# A nanobody against a Nudix hydrolase domain

The starting design is a 120-residue nanobody that meets its target, a Nudix hydrolase domain-containing protein from the Bacteroidota/Chlorobiota group, mainly through CDR2 and CDR3. All structures and binding effects here are model predictions, not experimental findings.

Target: MLSNDSIQHGYPRQTIHAAGGVVTYGQGSKQRLLIMFRRGVWDLPKGKVDPGETWAEAAIREVVEETGIAPPVICESIGLTQHQYHLDGQAIDKTTHWYWMEASLEELGQPQTEEGITELQWVSLREAHSLVGFDNLRLVLDAFGQKKWGDELITP

Starting nanobody: QVQLQESGGGLVQPGGSLRLSCAASGLTISDYDLSWYRQAPGKERELVATTGEGLPTPQYADSVKGRFTISRDNAKNTVSLQMNSLKPEDTAVYYCNLYFSYDDSAPEYWGQGTQVTVSS

Structure prediction before any mutation:
Amino acid sequence: MLSNDSIQHGYPRQTIHAAGGVVTYGQGSKQRLLIMFRRGVWDLPKGKVDPGETWAEAAIREVVEETGIAPPVICESIGLTQHQYHLDGQAIDKTTHWYWMEASLEELGQPQTEEGITELQWVSLREAHSLVGFDNLRLVLDAFGQKKWGDELITP
Amino acid sequence: QVQLQESGGGLVQPGGSLRLSCAASGLTISDYDLSWYRQAPGKERELVATTGEGLPTPQYADSVKGRFTISRDNAKNTVSLQMNSLKPEDTAVYYCNLYFSYDDSAPEYWGQGTQVTVSS
Repeated sequence: MLSNDSIQHGYPRQTIHAAGGVVTYGQGSKQRLLIMFRRGVWDLPKGKVDPGETWAEAAIREVVEETGIAPPVICESIGLTQHQYHLDGQAIDKTTHWYWMEASLEELGQPQTEEGITELQWVSLREAHSLVGFDNLRLVLDAFGQKKWGDELITP
Repeated sequence: QVQLQESGGGLVQPGGSLRLSCAASGLTISDYDLSWYRQAPGKERELVATTGEGLPTPQYADSVKGRFTISRDNAKNTVSLQMNSLKPEDTAVYYCNLYFSYDDSAPEYWGQGTQVTVSS
């Protein structure tokens, strides 16, 4: 296994930005969150920021593209998550900007099948926390549930 | 150039076992989501099992839970599928898949497939 030190020689690190969110409908105990089944794993909608977009604009666009629902409205910034990886020897820092957004309707939507998204569900926060497959998404859901709003790294 | 080479398919009786293997070259599998899919004649390709960085436990289709086990060997750069208690409905071409979950625009890689036939 290569260490970070062995990979940094001679190549600048790249930063990639993505945005997405916790899309809700309803209030209190009836509040539902939109999750999507992508490639065998329950996930939250997110994707790369396009040139010229704000993080919030990208978050809305990716929700619409991936789930087919009407554009949701930004409520709060939840925070960000970071992941570091290597692609073709290039070190990459990916920062994902997470937003709480409200949907106008509890729509069935239309999953973006060409991206491997095959099912959408509106579930409670507790259900979403149990179902999502990636640990970093549980951190996002925890921050959302605890109403930890901000533009900083999401921590336990 | 990335290549995925599947092996281990064949003909087996109901109740038997097979171990599929997928050897990767041209990349290091440790950062990828690693999956097996299958496609029976006349049916759509379906996910069988997946594992990857950031997943606490592998995920399985309901039809194979308890019978199939996905595993990876980073030192050998391979992903495997142990298939036990095989049934006629497991008959399909099985495909190895590597997906780079950290960058949705990165290429997805597929093997050529290996035939598994479960028949008495």

Residues are numbered sequentially along each chain, without an antibody numbering scheme. In CDR2, Leu55 rests against the target's Val41, Gly133 and Phe134, while Gly54 and Pro56 meet its Asp135. In CDR3, Phe100 and Tyr102 lie on the target strand carrying His83, Tyr85 and Leu87, and Tyr99 leans on its Arg39. The nanobody's Asp103, Asp104 and Glu108 form salt bridges with the target's Lys48, Arg38 and Arg39, respectively.

Each step makes one mutation in the template, meaning the best design so far, and is compared with that template.

Step 1. Under the Y99R variant, in CDR3, interaction with the target is predicted to be disfavoured. Tyr99 packs against the target's Arg39, whereas the arginine variant cannot be placed on the target with confidence. A likely reason is that it removes an aromatic ring, a good partner for arginine, and brings positive charge to an already positive patch. The template keeps tyrosine.

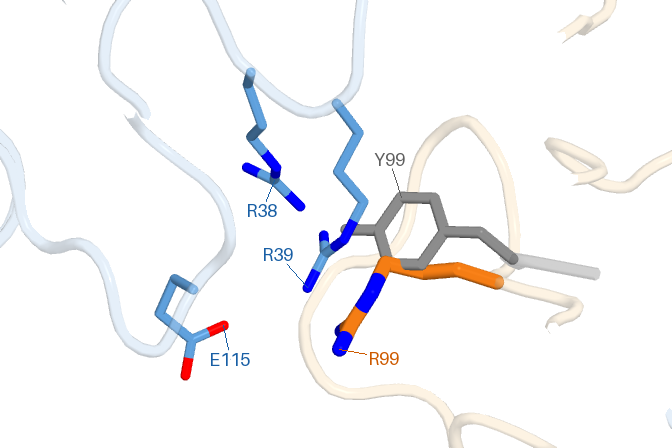
Y99R, with the old side chain in gray, the new one in orange and the target's Arg38, Arg39 and Glu115 in blue. Here and below, any dashes link polar atoms that lie close in one sampled model; some don't hold up in repeat predictions, and the text doesn't count them.

Step 2. E53Y in CDR2, compared with the template, produces roughly equivalent predicted binding. Glu53 has no consistent partner, while Tyr53 hydrogen-bonds to the backbone of the target's Gln84. Meanwhile, Pro56 stops packing on the target's Asp135, and Asp103 on its Lys48. Gain and losses may cancel, and the mutation is not kept.

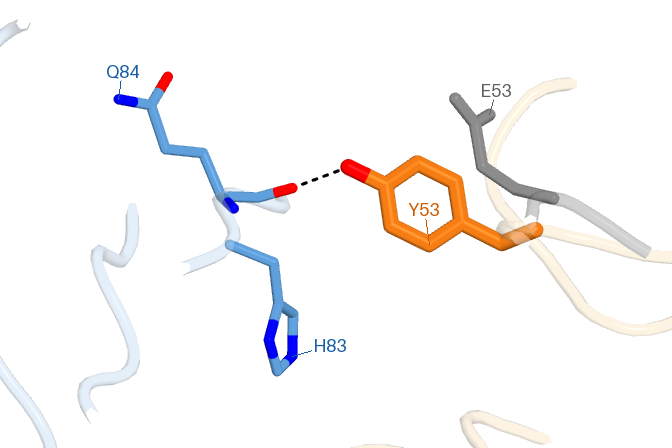
E53Y beside the target's His83 and Gln84.

Step 3. Predicted affinity after L55P, in CDR2, is reduced. Leu55 covers the largely nonpolar patch formed by the target's Val41, Gly133 and Phe134, and with proline the model finds no reliable binding arrangement. Proline has less reach and constrains the backbone, either of which could unseat the loop. Leucine stays.

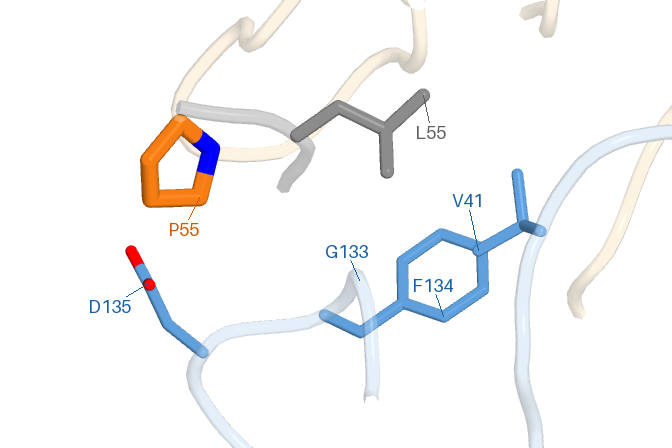
L55P laid onto the template's pose, with the target's Val41, Gly133, Phe134 and Asp135.

Step 4. With D33F in CDR1, the modelled interaction is essentially unaffected. Asp33 only grazes the target's Phe134, whereas Phe33 packs against both Phe134 and Val41. Its neighbours shift, however: Leu55 loses the target's Phe134 and Pro56 loses Asp135, while framework Leu47 trades the target's Gly40 for Phe37 and Glu108 gains packing on Arg39. The rigid ring seems to win its contacts at the expense of CDR2, and the template is unchanged.

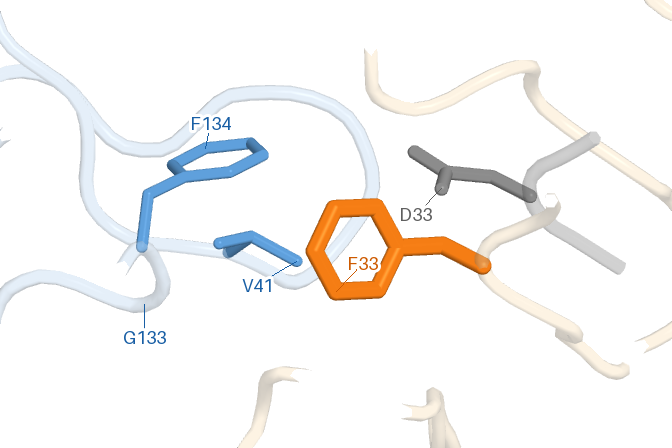
D33F with the target's Val41, Gly133 and Phe134.

Step 5. D103S in CDR3 produces looser predicted binding than the template. Asp103 forms a salt bridge with the target's Lys48 and packs against both that lysine and Tyr85. The serine variant has no dependable placement, so its contacts cannot be read. Serine is shorter and neutral, which suggests that the charge pair helps hold CDR3 in position. Aspartate is retained.

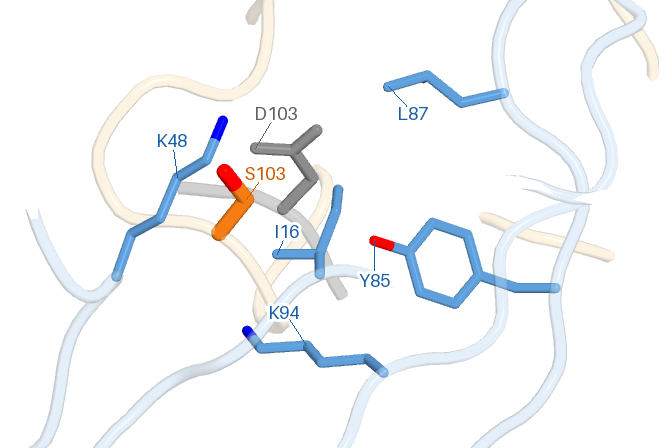
D103S among the target's Ile16, Lys48, Tyr85, Leu87 and Lys94.

Step 6. Computed affinity after S105Y, also in CDR3, falls. Ser105 hydrogen-bonds to the target's Lys48, and with tyrosine the position of the nanobody becomes uncertain. Both side chains carry a hydroxyl, but tyrosine holds it much farther out, on a ring that may not fit beside the lysine. The template keeps serine.

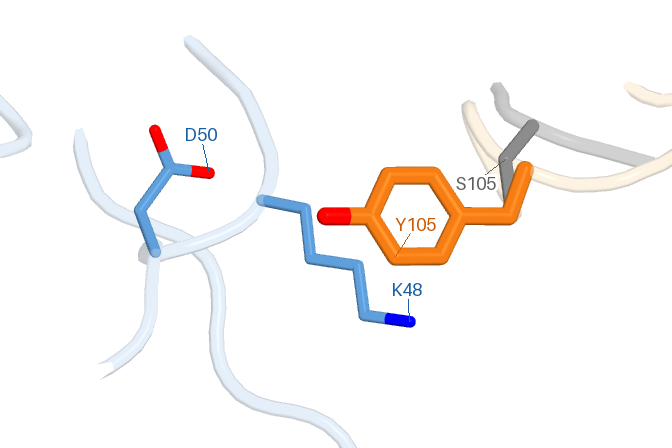
S105Y near the target's Lys48 and Asp50.

Step 7. Under the P56L variant, in CDR2, the model favours interaction with the target. Pro56 touches only the target's Asp135. Leu56 packs against Gly133, Phe134, Asp135 and Arg138, and makes a backbone-to-backbone hydrogen bond with Gly133. Unlike proline, leucine has a backbone NH to donate, and its side chain reaches farther, so both features probably contribute. P56L joins the template.

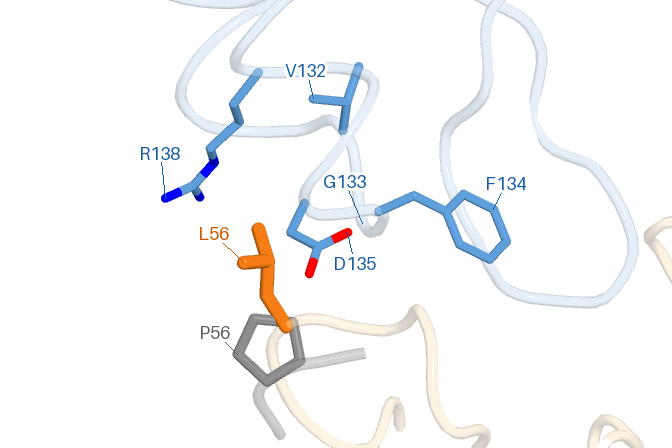
P56L against the target's Val132, Gly133, Phe134, Asp135 and Arg138.

Step 8. Y99H, set against the new template, gives looser predicted binding. In this template, Tyr99 of CDR3 hydrogen-bonds to the target's Arg38 as well as packing on Arg39. The histidine variant does not settle convincingly on the target. Histidine is aromatic but shorter, and perhaps cannot span both arginines. Tyrosine remains.

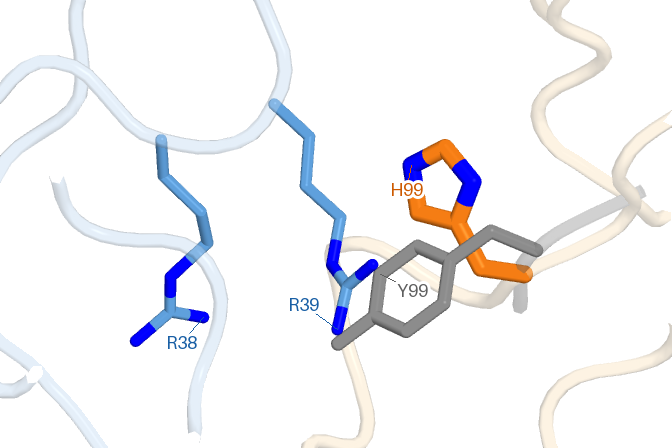
Y99H beside the target's Arg38 and Arg39.

Step 9. Predicted affinity after F100Y, in CDR3, is reduced. Phe100 packs on the target's Tyr85; Tyr100 keeps that contact and adds packing and a hydrogen bond with His83. The nanobody's Asp31 and Pro107 also gain contact with the target's Tyr85 and Leu87, respectively. But the salt bridge from Asp103 to the target's Lys48 disappears, and in line with step 5, that loss may outweigh all the additions. The mutation is dropped.

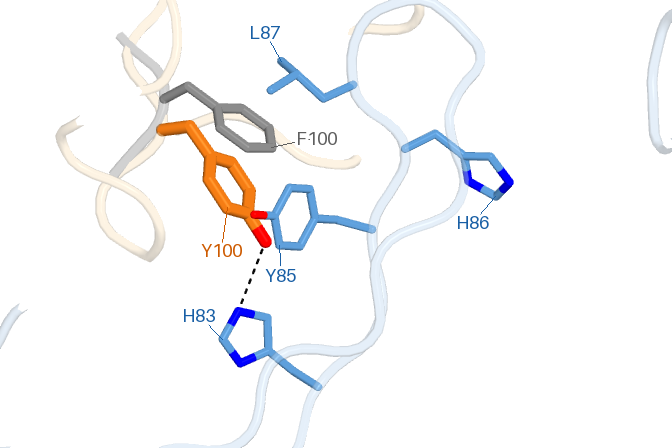
F100Y with the target's His83, Tyr85, His86 and Leu87.

Step 10. Under L55P, now tried alongside Leu56, interaction is predicted to be strongly disfavoured. Leu55 still sits on the target's Val41, Gly133 and Phe134, and proline again leaves the complex poorly defined. The extra CDR2 contacts from position 56 apparently cannot stand in for it, so Leu55 stays.

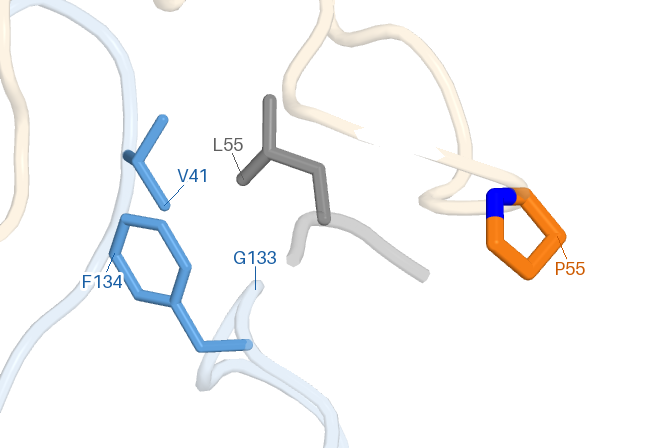
L55P laid onto the pose of the P56L template, with the target's Val41, Gly133 and Phe134.

Step 11. T50Y in CDR2 produces much looser modelled binding than the template. Thr50 only brushes the target's Arg39 and Val41, and no trustworthy arrangement emerges with tyrosine. Light contact need not mean spare room: a large ring here may hold the two surfaces apart. Threonine is kept.

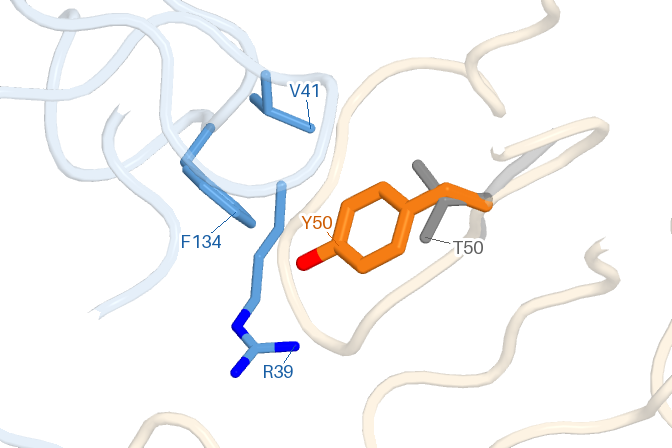
T50Y near the target's Arg39, Val41 and Phe134.

Step 12. Expected affinity after Y99A, in CDR3, is sharply reduced. Alanine can supply neither the hydrogen bond to the target's Arg38 nor much surface for Arg39, and the model cannot place the variant reliably. Together with the arginine and histidine results, this suggests that the site depends on tyrosine's long, neutral, hydroxyl-tipped ring. The template is unchanged.

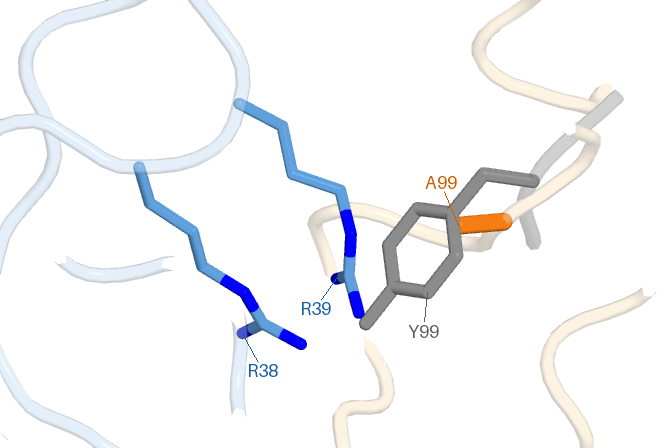
Y99A with the target's Arg38 and Arg39.

Step 13. Under the D33M variant, in CDR1, interaction is predicted to be strongly favoured. Asp33 has no lasting contact in this template, whereas Met33 packs on the target's Phe134. The only loss is the contact between the nanobody's Leu47 and the target's Gly40. Replacing a charge with a nonpolar chain suits an aromatic neighbour, and flexible methionine may fit without displacing CDR2 as phenylalanine does in step 4, though the templates differ. D33M is carried forward.

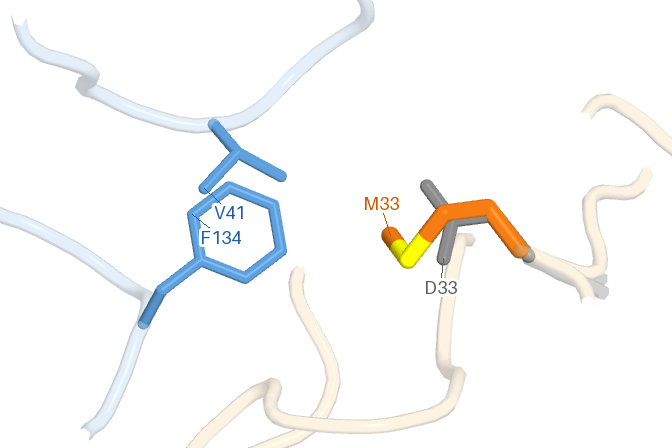
D33M beside the target's Val41 and Phe134.

Step 14. L55A in CDR2, compared with the updated template, produces far looser predicted binding. Alanine is too short to replace leucine on the target's Val41, Gly133 and Phe134, and the binding arrangement becomes uncertain. Since alanine lacks proline's backbone constraint, lost side-chain packing is the simplest explanation for both replacements. Leucine is retained.

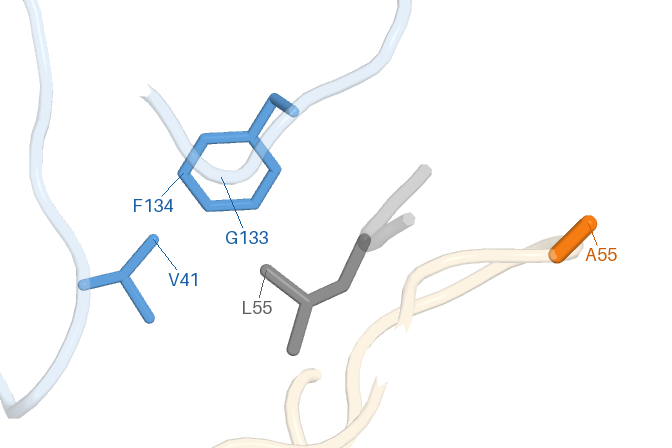
L55A laid onto the template's pose, with the target's Val41, Gly133 and Phe134.

Step 15. Predicted affinity after F100S, in CDR3, is improved. Phe100 packs on the target's Tyr85, while Ser100 makes no persistent contact, so the contacts do not explain the gain. With tyrosine faring worse in step 9, one possibility is that bulk here hinders the rest of the loop. F100S enters the template.

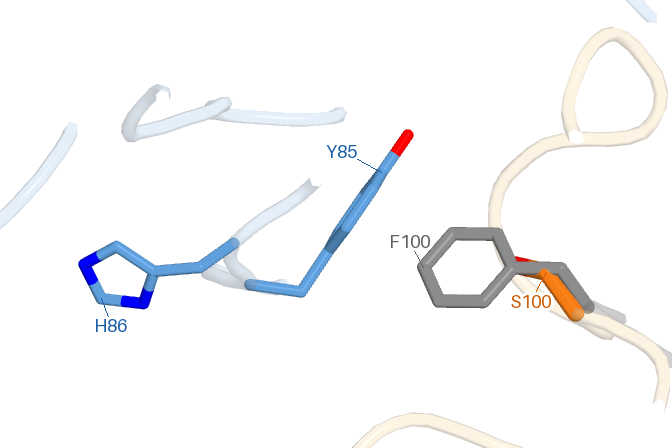
F100S near the target's Tyr85 and His86.

The best design carries D33M/P56L/F100S. It is predicted to bind far better than the starting nanobody, although its modelled interface is only moderately confident.

Final nanobody: QVQLQESGGGLVQPGGSLRLSCAASGLTISDYMLSWYRQAPGKERELVATTGEGLLTPQYADSVKGRFTISRDNAKNTVSLQMNSLKPEDTAVYYCNLYSSYDDSAPEYWGQGTQVTVSS

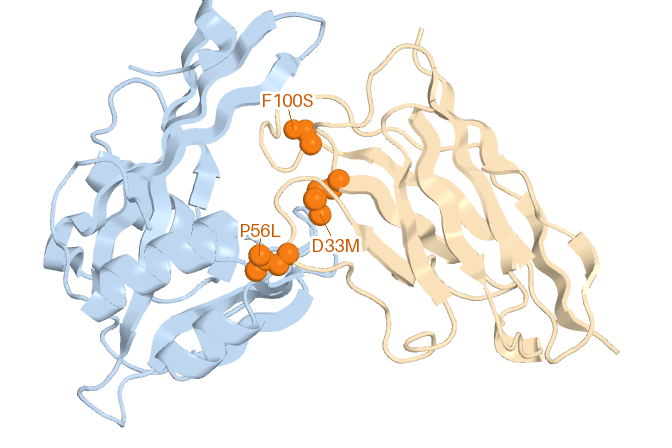
The final complex, with the target in pale blue, the nanobody in pale orange and the side chains that differ from the start as orange spheres.

The predictions favour a binder that covers the target's Val41, Gly133 and Phe134 with nonpolar, nonaromatic side chains: leucine at nanobody positions 55 and 56, and methionine at 33. The backbone matters here too, with Gly54 and Leu56 hydrogen-bonding to the target's Asp135 and Gly133.

At the target's basic residues, the predictions favour Tyr99 against Arg39, and the acidic Asp103 and small, polar Ser105 at Lys48. Position 100 does best with serine among the residues tried, leaving the nanobody's Asp31, Tyr102, Asp103 and Ala106 to cover the target strand from His83 to Leu87. Tyr102 and the salt bridge from Glu108 to the target's Arg39 feature in both the starting and final models, but neither is tested by mutation.

The predictions argue against proline at 55 or 56, shortening Leu55, replacing Tyr99, removing the charge at 103, and large rings at 50, 100 or 105. Added contacts, as with aromatic residues at 33 and 53, bring no predicted benefit when established ones are lost in exchange.